Biochemist: The target is Replication factor A protein 3 from Serendipita.
Target sequence: MDHKAPRVNAARMRSYLGETVRCPCKIKSINGNRAVVELADGGDIEVSISDDGNIRDKFVEIVGKVETPTTLKMFTALNLGDNIDMAAVNHTIELMHTAVMAEYWGTKP
Starting binder sequence: MKKLIELTKKLIDAFDERDFKAVADITDELKKEFGVKTSDLIFSLAFMLQPFSSFETKAKLVKDFIEEFKDDLGLSEEEAEEFKEELIEFLKNR

The predicted pose of the binder on its target:
């Protein structure tokens, strides 16, 4: 059985308080164990980096726990290159939250 | 139709190989050949498939996605069935 956390943008963070999500994002800054990132819909969040800063690319998908509507505790990051189309990523996130597609990832329409 | 299927297969592979330069290049080609609407849908399909490892789950997702969006993709009923069959066979042999 595939265990995949739902993908979210900034507007959807509050729906997943306390849950593990996947956040495709653009890295804006990293300072120590904190990062500011821009999610696919343009909203910024703060990410607490736990112990594995495997972040090398401009764009990453961060898997982590939603702690507040604007903060995420990182478990891991998957590099997405330096030039992914975030509008297309946001389109994907919104499709994942449609009634037709939500059951595949357990997203909250 | 043949070109759409070909680019979709390449995009799925590019995501699986984590070749994000190829992802960007294929996305640009989809936009040029078929427009932004189609490009966004194909990107979404390929990106949504990426987290799953199960062929059965991926095959079901492909069928459901293409059936839901066949009109938006400009596909006849026959073309939609061909697209499903080609992608399912492609996923099976990987």
Structures and outcomes alike are computed by a prediction model, and no experiment has checked them. The starting binder is our first parent sequence. Where does the S44V variant, changed in helix 3, stand relative to it in terms of binding the target?

Structural biologist: Far behind the parent sequence, by prediction. The binder's S44 hydrogen-bonds to the target's H91 and T92 and packs against T92. V44 still touches both residues, but only through packing. Valine's side chain cannot hydrogen-bond, which probably explains much of the loss. S44 stays.

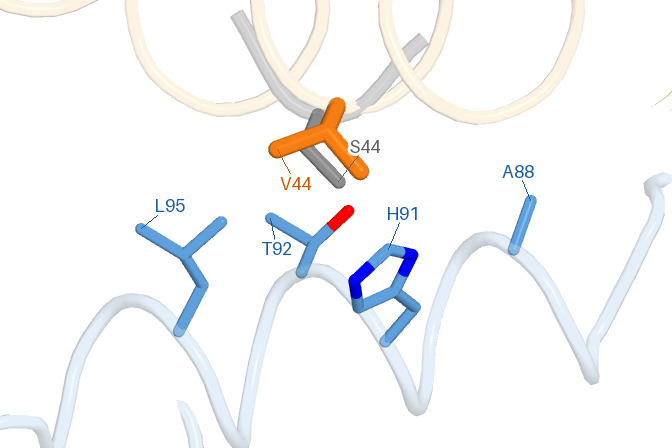
S44V in close-up, with the old side chain gray, the new one orange and target residues A88, H91, T92 and L95 blue. Each close-up shows one of several predicted models, with close polar atoms joined by dashes; only those that persist from model to model count as bonds in the text.

Biochemist: With respect to the target, does the F65W variant bind more tightly than the parent sequence? This residue is in helix 4.

Structural biologist: No; binding is predicted to be much weaker. F65 packs on the target's L95 and M101, whereas W65 keeps only a marginal contact with M101. The larger indole may not fit the space that phenylalanine fills. F65 is retained.

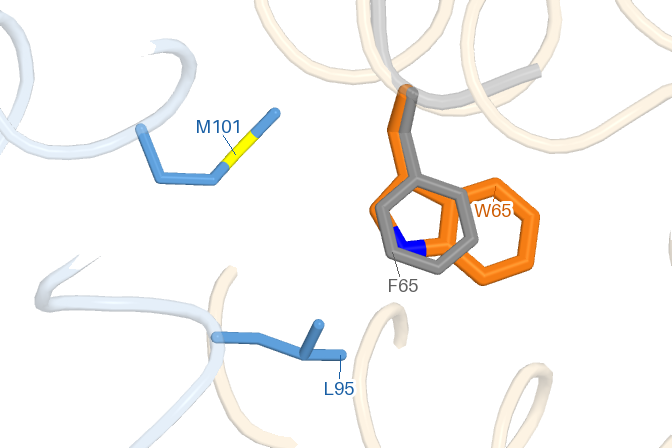
F65W in close-up, with target residues L95 and M101.

Biochemist: Take K60W, also in helix 4. Is its effect on binding increased, decreased or unchanged?

Structural biologist: Decreased, and by a large amount in the model. K60 packs on the target's Y104 and hydrogen-bonds to it through both backbone and side chain. The variant's placement is too uncertain to say which contacts survive. Tryptophan's bulk and missing positive charge are possible reasons. The parent sequence keeps K60.

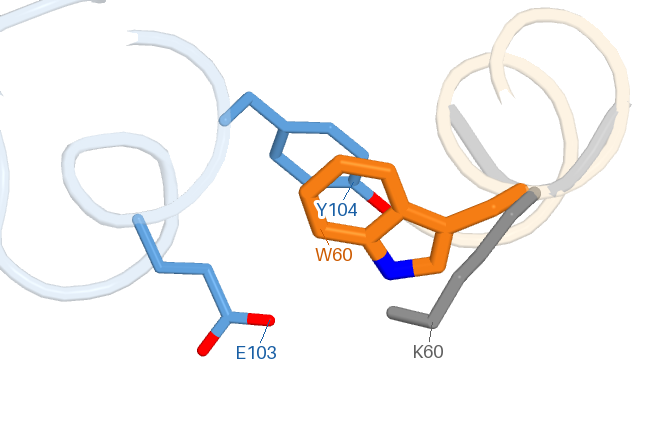
K60W laid onto the earlier design's pose, with target residues E103 and Y104.

Biochemist: In helix 2, the substitution is F20R. What is its binding consequence?

Structural biologist: Decline, and a steep one is predicted. F20 packs on the target's L80 and I84. R20 gains a salt bridge with D57 and packs on L80 and G81, but loses I84. The new charge pair apparently doesn't repay the lost aromatic, hydrophobic contact. F20 remains.

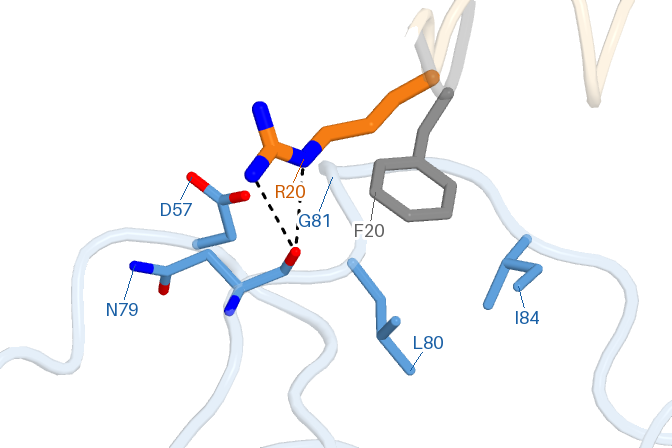
F20R in close-up, with target residues D57, N79, L80, G81 and I84.

Biochemist: Evaluate M48F, in helix 3: better binder, worse binder or equivalent?

Structural biologist: Worse binder, by a wide predicted margin. M48 packs among the target's M96, M101 and W105. No reliable placement emerges for the variant, so its contacts can't be compared. Phenylalanine's rigid ring may suit this site less well than methionine's flexible chain. M48 is kept.

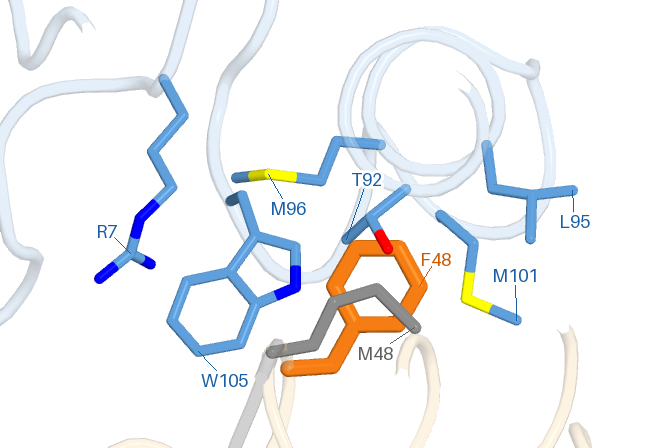
M48F in close-up, with target residues R7, T92, L95, M96, M101 and W105.

Biochemist: The loop after helix 3 holds S53. Gain, loss or no change from S53N?

Structural biologist: No change is predicted. S53 hydrogen-bonds to the target's D2 through both its backbone and its side chain. N53 loses those bonds and merely grazes M1. Since the outcome holds, the D2 contacts probably contribute little. The parent sequence still carries S53.

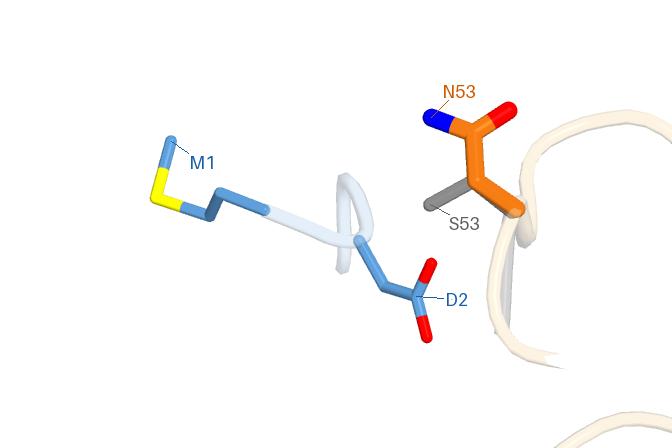
S53N in close-up, with target residues M1 and D2.

Biochemist: Next door in that loop is S54. Where does the S54D variant stand relative to the parent sequence?

Structural biologist: Ahead of it, by prediction, so D54 is carried forward. The contacts don't explain why. S54's backbone hydrogen bond to the target's D2 disappears, and D54 makes no lasting contact of its own. Elsewhere, the binder's P51 now packs on the target's R22, while K60 loses a hydrogen bond to Y104.

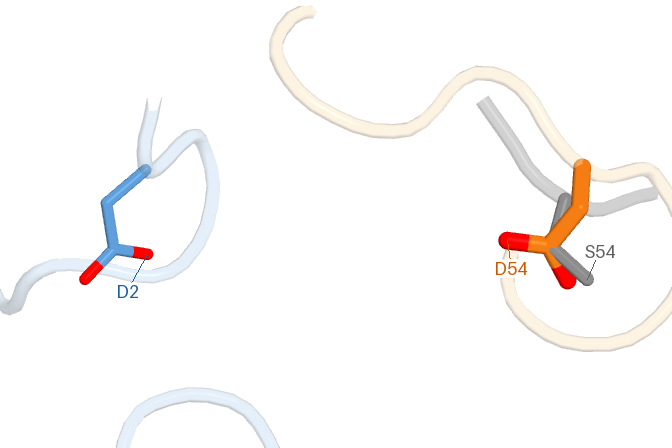
S54D in close-up, with target residue D2.

Biochemist: The next trial pairs D40N in helix 3 with F69Y in helix 4, on the parent sequence that now has D54. Does the double variant bind more tightly?

Structural biologist: Yes, it is predicted to bind more tightly, and both substitutions join the parent sequence. D40 lies near the target's D85, a like charge, and packs on H91. N40 keeps the H91 contact without the negative charge, so relief of repulsion is a plausible reason. Y69 still packs on L95, as F69 did. The trial can't divide the benefit between them.

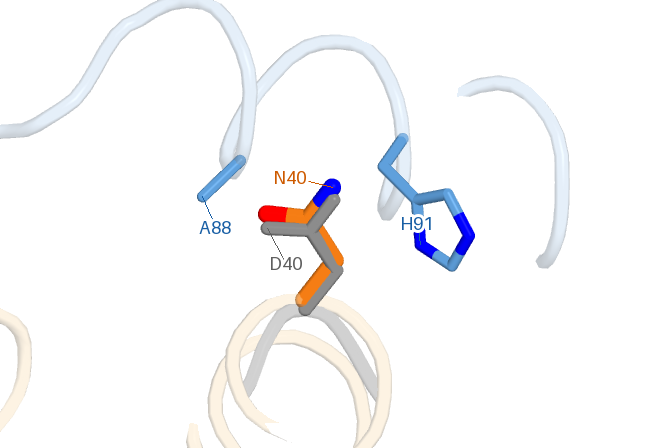
D40N in close-up, with target residues A88 and H91.

Biochemist: Another pair: F20E in helix 2 and F65Y in helix 4. Is binding increased, decreased or unchanged?

Structural biologist: Decreased, with a large predicted loss. F20 packs on the target's N79, L80 and I84, and F65 on L95 and M101. Neither replacement settles into a dependable position. Putting a charge where F20 meets hydrophobic residues is a likely problem, but the share due to F65Y is unknown. Both phenylalanines stay.

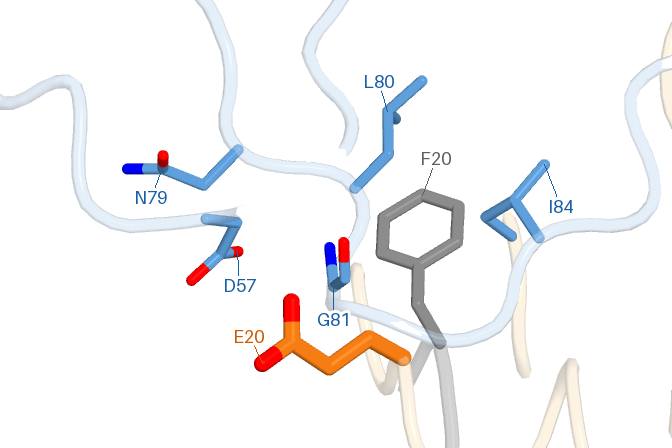
F20E in close-up, with target residues D57, N79, L80, G81 and I84.

Biochemist: P51 sits in helix 3. Describe the binding consequence of P51D.

Structural biologist: Improvement, according to the model, and D51 enters the parent sequence. P51 packs on the target's K4 and W105, with a backbone hydrogen bond to K4. D51 still packs on K4, forms salt bridges with R7 and R22, and hydrogen-bonds to W105. A negative charge suits this basic patch, which likely outweighs a few contacts lost elsewhere.

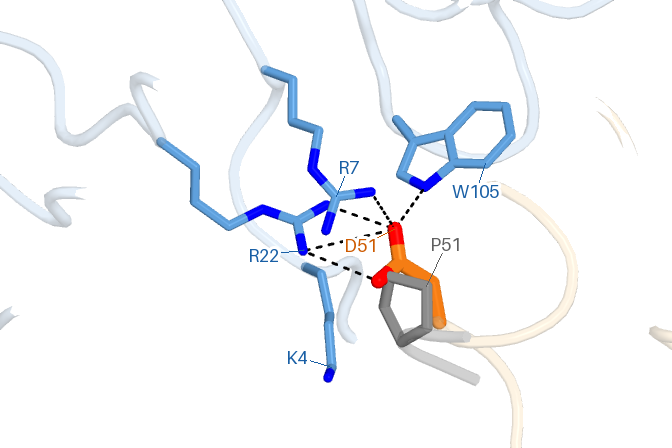
P51D in close-up, with target residues K4, R7, R22 and W105.

Biochemist: Now T57D, in helix 4. Better binder, worse binder or equivalent?

Structural biologist: Equivalent, by prediction. T57 packs on the target's Y104; D57 gives that up and only brushes M1. The binder's L61 also loses a backbone hydrogen bond to Y104. The interface seems able to spare these contacts. T57 is retained.

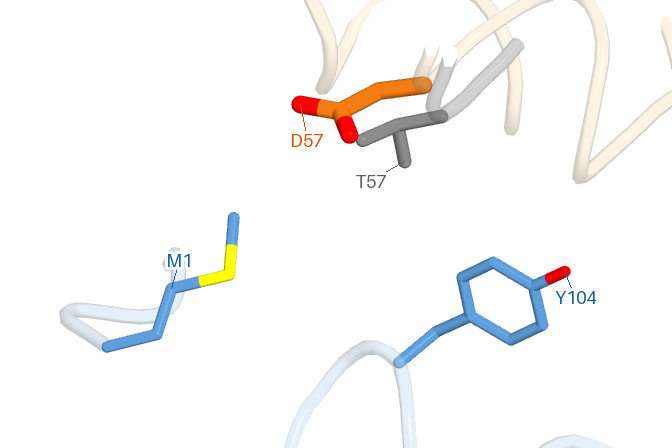
T57D in close-up, with target residues M1 and Y104.

Biochemist: Back at position 51, the substitution is D51F. Gain, loss or no change?

Structural biologist: Loss, and a large one is predicted. D51 has salt bridges with the target's R7 and R22 and a hydrogen bond to W105. F51 packs on R7 and W105 but can form no salt bridge. Losing the charge is the likeliest reason, though contacts also shift elsewhere. D51 stays.

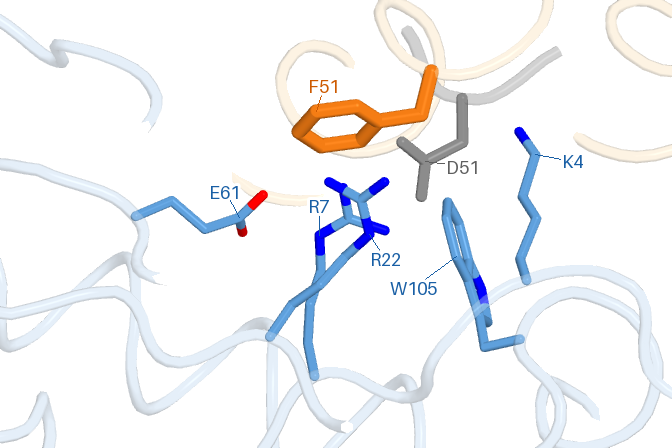
D51F in close-up, with target residues K4, R7, R22, E61 and W105.

Biochemist: And M48V, in helix 3? Where does it stand relative to the parent sequence?

Structural biologist: Level with it, in the model's estimate. M48 now packs on the target's T92, M96 and W105; V48 keeps M96 and W105 but drops T92. A smaller hydrophobic side chain evidently can preserve enough of the contact. The parent sequence keeps M48.

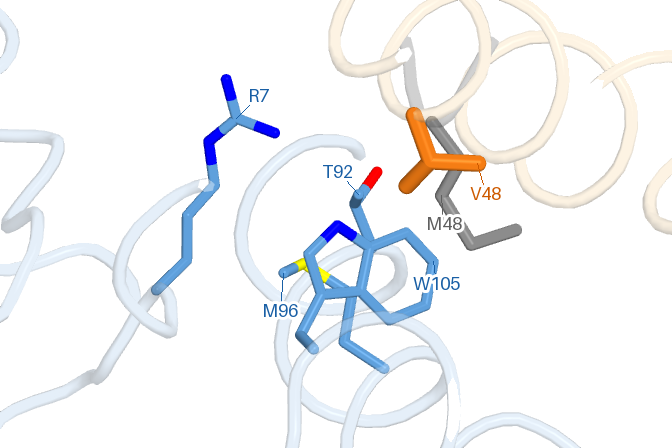
M48V in close-up, with target residues R7, T92, M96 and W105.

Biochemist: K60 comes up again, this time as K60F. Does the variant bind the target more tightly?

Structural biologist: No, binding is predicted to be essentially unchanged. K60 forms a salt bridge with the target's E103 and a backbone hydrogen bond to Y104. F60 loses the first and keeps the second. The binder's D64 also no longer sits near E103, a like charge, which may offset the lost salt bridge. K60 remains.

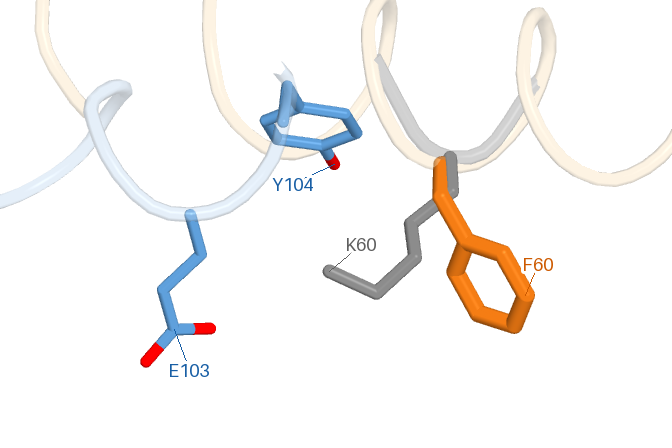
K60F in close-up, with target residues E103 and Y104.

Biochemist: A24Q in helix 2 and F47Y in helix 3 are tried together. Increased, decreased or unchanged?

Structural biologist: Unchanged, by prediction. A24 packs on the target's N83, while Q24 makes only faint contacts with N83, I84 and D85. Y47 keeps F47's packing on R7, V89 and T92 and adds hydrogen bonds to R7 and E61. Those extra bonds bring no net benefit here, and opposing effects of the two substitutions can't be ruled out. Neither is adopted.

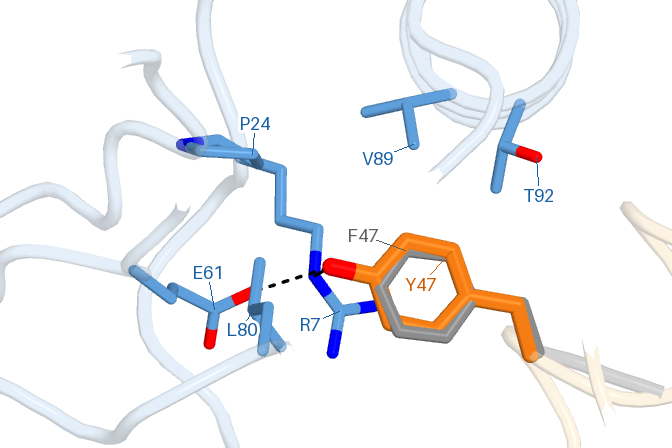
F47Y in close-up, with target residues R7, P24, E61, L80, V89 and T92.

Biochemist: R18 lies in the loop before helix 2. What is the consequence of R18Q?

Structural biologist: None, as far as the model can tell. R18's side chain hydrogen-bonds to the backbone of the target's N79, and Q18 has no stable contact. That bond therefore appears dispensable. R18 is left in place.

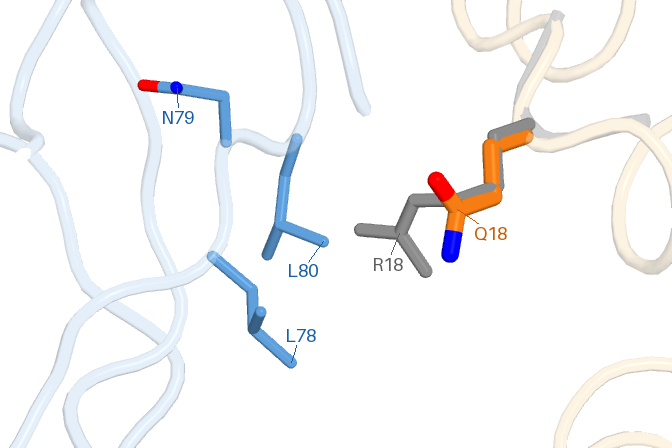
R18Q in close-up, with target residues L78, N79 and L80.

Biochemist: Evaluate K60L, in helix 4: better, worse or equivalent?

Structural biologist: Equivalent, the model predicts. L60 gives up the salt bridge with the target's E103, but keeps the backbone hydrogen bond to Y104 and packs on that residue. Hydrophobic contact may compensate for the lost charge pair. K60 is still the parent residue.

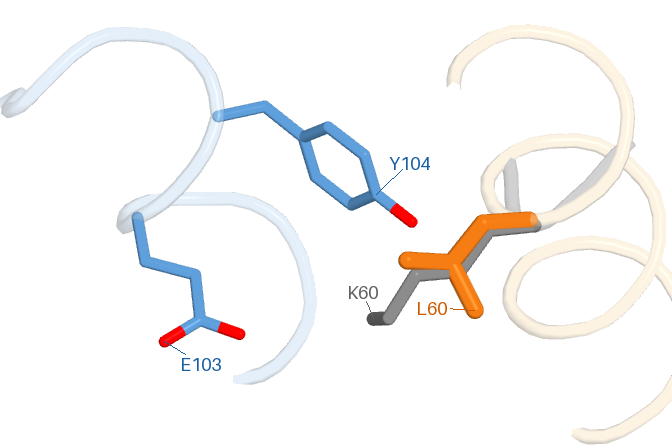
K60L in close-up, with target residues E103 and Y104.

Biochemist: Gain, loss or no change from Y69V, also in helix 4?

Structural biologist: No change is predicted. Y69 packs on the target's L95, and V69 makes no steady contact. The binder's K60 loses its salt bridge with E103 too, while N40 gains packing on A88. The L95 contact from this position seems to matter little. Y69 is kept.

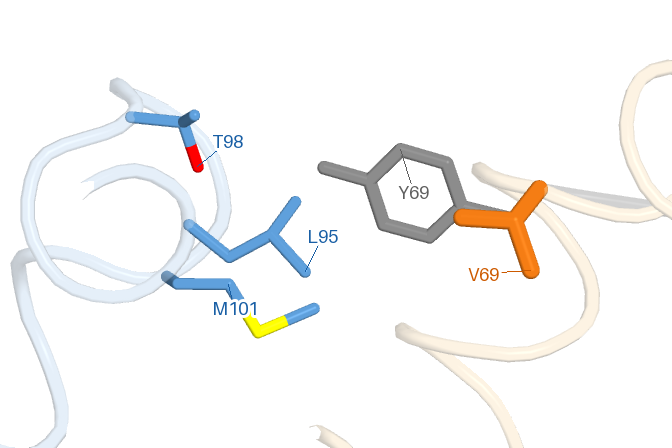
Y69V in close-up, with target residues L95, T98 and M101.

Biochemist: Consider F20W in helix 2 together with K60I in helix 4. Where does that variant stand?

Structural biologist: Level with the parent sequence, by prediction. W20 keeps F20's packing on the target's L80 and I84, adds N79 and G81, and hydrogen-bonds to N79's backbone. I60 loses the salt bridge with E103 and barely meets Y104. A gain at one position could be hiding a loss at the other. Neither substitution is carried forward.

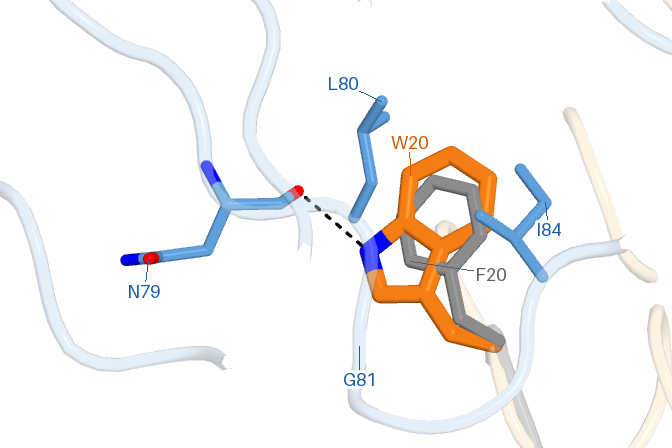
F20W in close-up, with target residues N79, L80, G81 and I84.

Biochemist: Which sequence is the overall best?

Structural biologist: The parent sequence reached with P51D, which no later trial surpasses. It carries D40N, P51D, S54D and F69Y, and is predicted to bind far better than the starting binder.
Final binder sequence: MKKLIELTKKLIDAFDERDFKAVADITDELKKEFGVKTSNLIFSLAFMLQDFSDFETKAKLVKDFIEEYKDDLGLSEEEAEEFKEELIEFLKNR

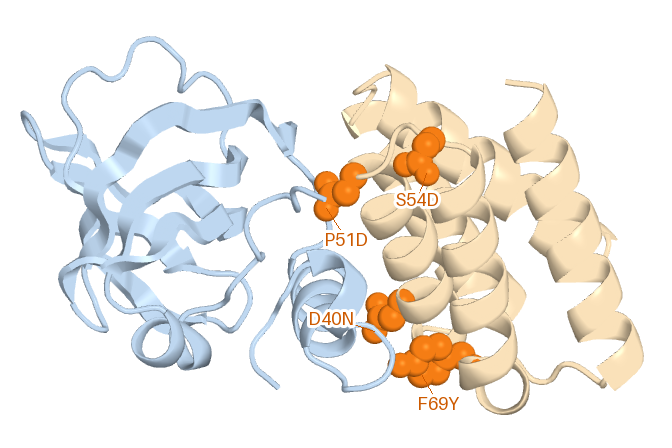
The whole final complex, with the target pale blue, the binder pale orange and the side chains that differ from the start shown as orange spheres.

Biochemist: What, then, does this target want from a binder?

Structural biologist: The predictions favor matching side chains to four kinds of surface.

At position 51, they favor an acid facing the target's K4, R7 and R22. Aspartate does better than proline there, and phenylalanine does much worse than aspartate.

At position 20, they favor a large aromatic against L80 and I84. Arginine fails alone and glutamate fails alongside F65Y; tryptophan holds level, though only tested with K60I. Position 65 favors phenylalanine against L95 and M101: tryptophan is too costly, and tyrosine remains unresolved.

At position 48, a flexible or small hydrophobic residue suits M96 and W105. Methionine and valine are level, while phenylalanine does badly. At position 44, a small polar residue that can hydrogen-bond to H91 and T92 is favored over valine.

Near D85, avoiding negative charge is sensible, but D40N was tested only with F69Y. Aspartate at 54 helps for reasons the contacts don't show.

Other positions look more forgiving. Position 60 accepts phenylalanine or leucine in the later parent sequence, although tryptophan fared badly in the starting one. Positions 18, 53, 57 and 69 each tolerate the single substitution tried on its own. So a lost contact isn't always a lost binder: what most needs avoiding is a charge in place of F20, a hydrophobic residue in place of S44 or D51, and a bulkier ring at 48 or 65.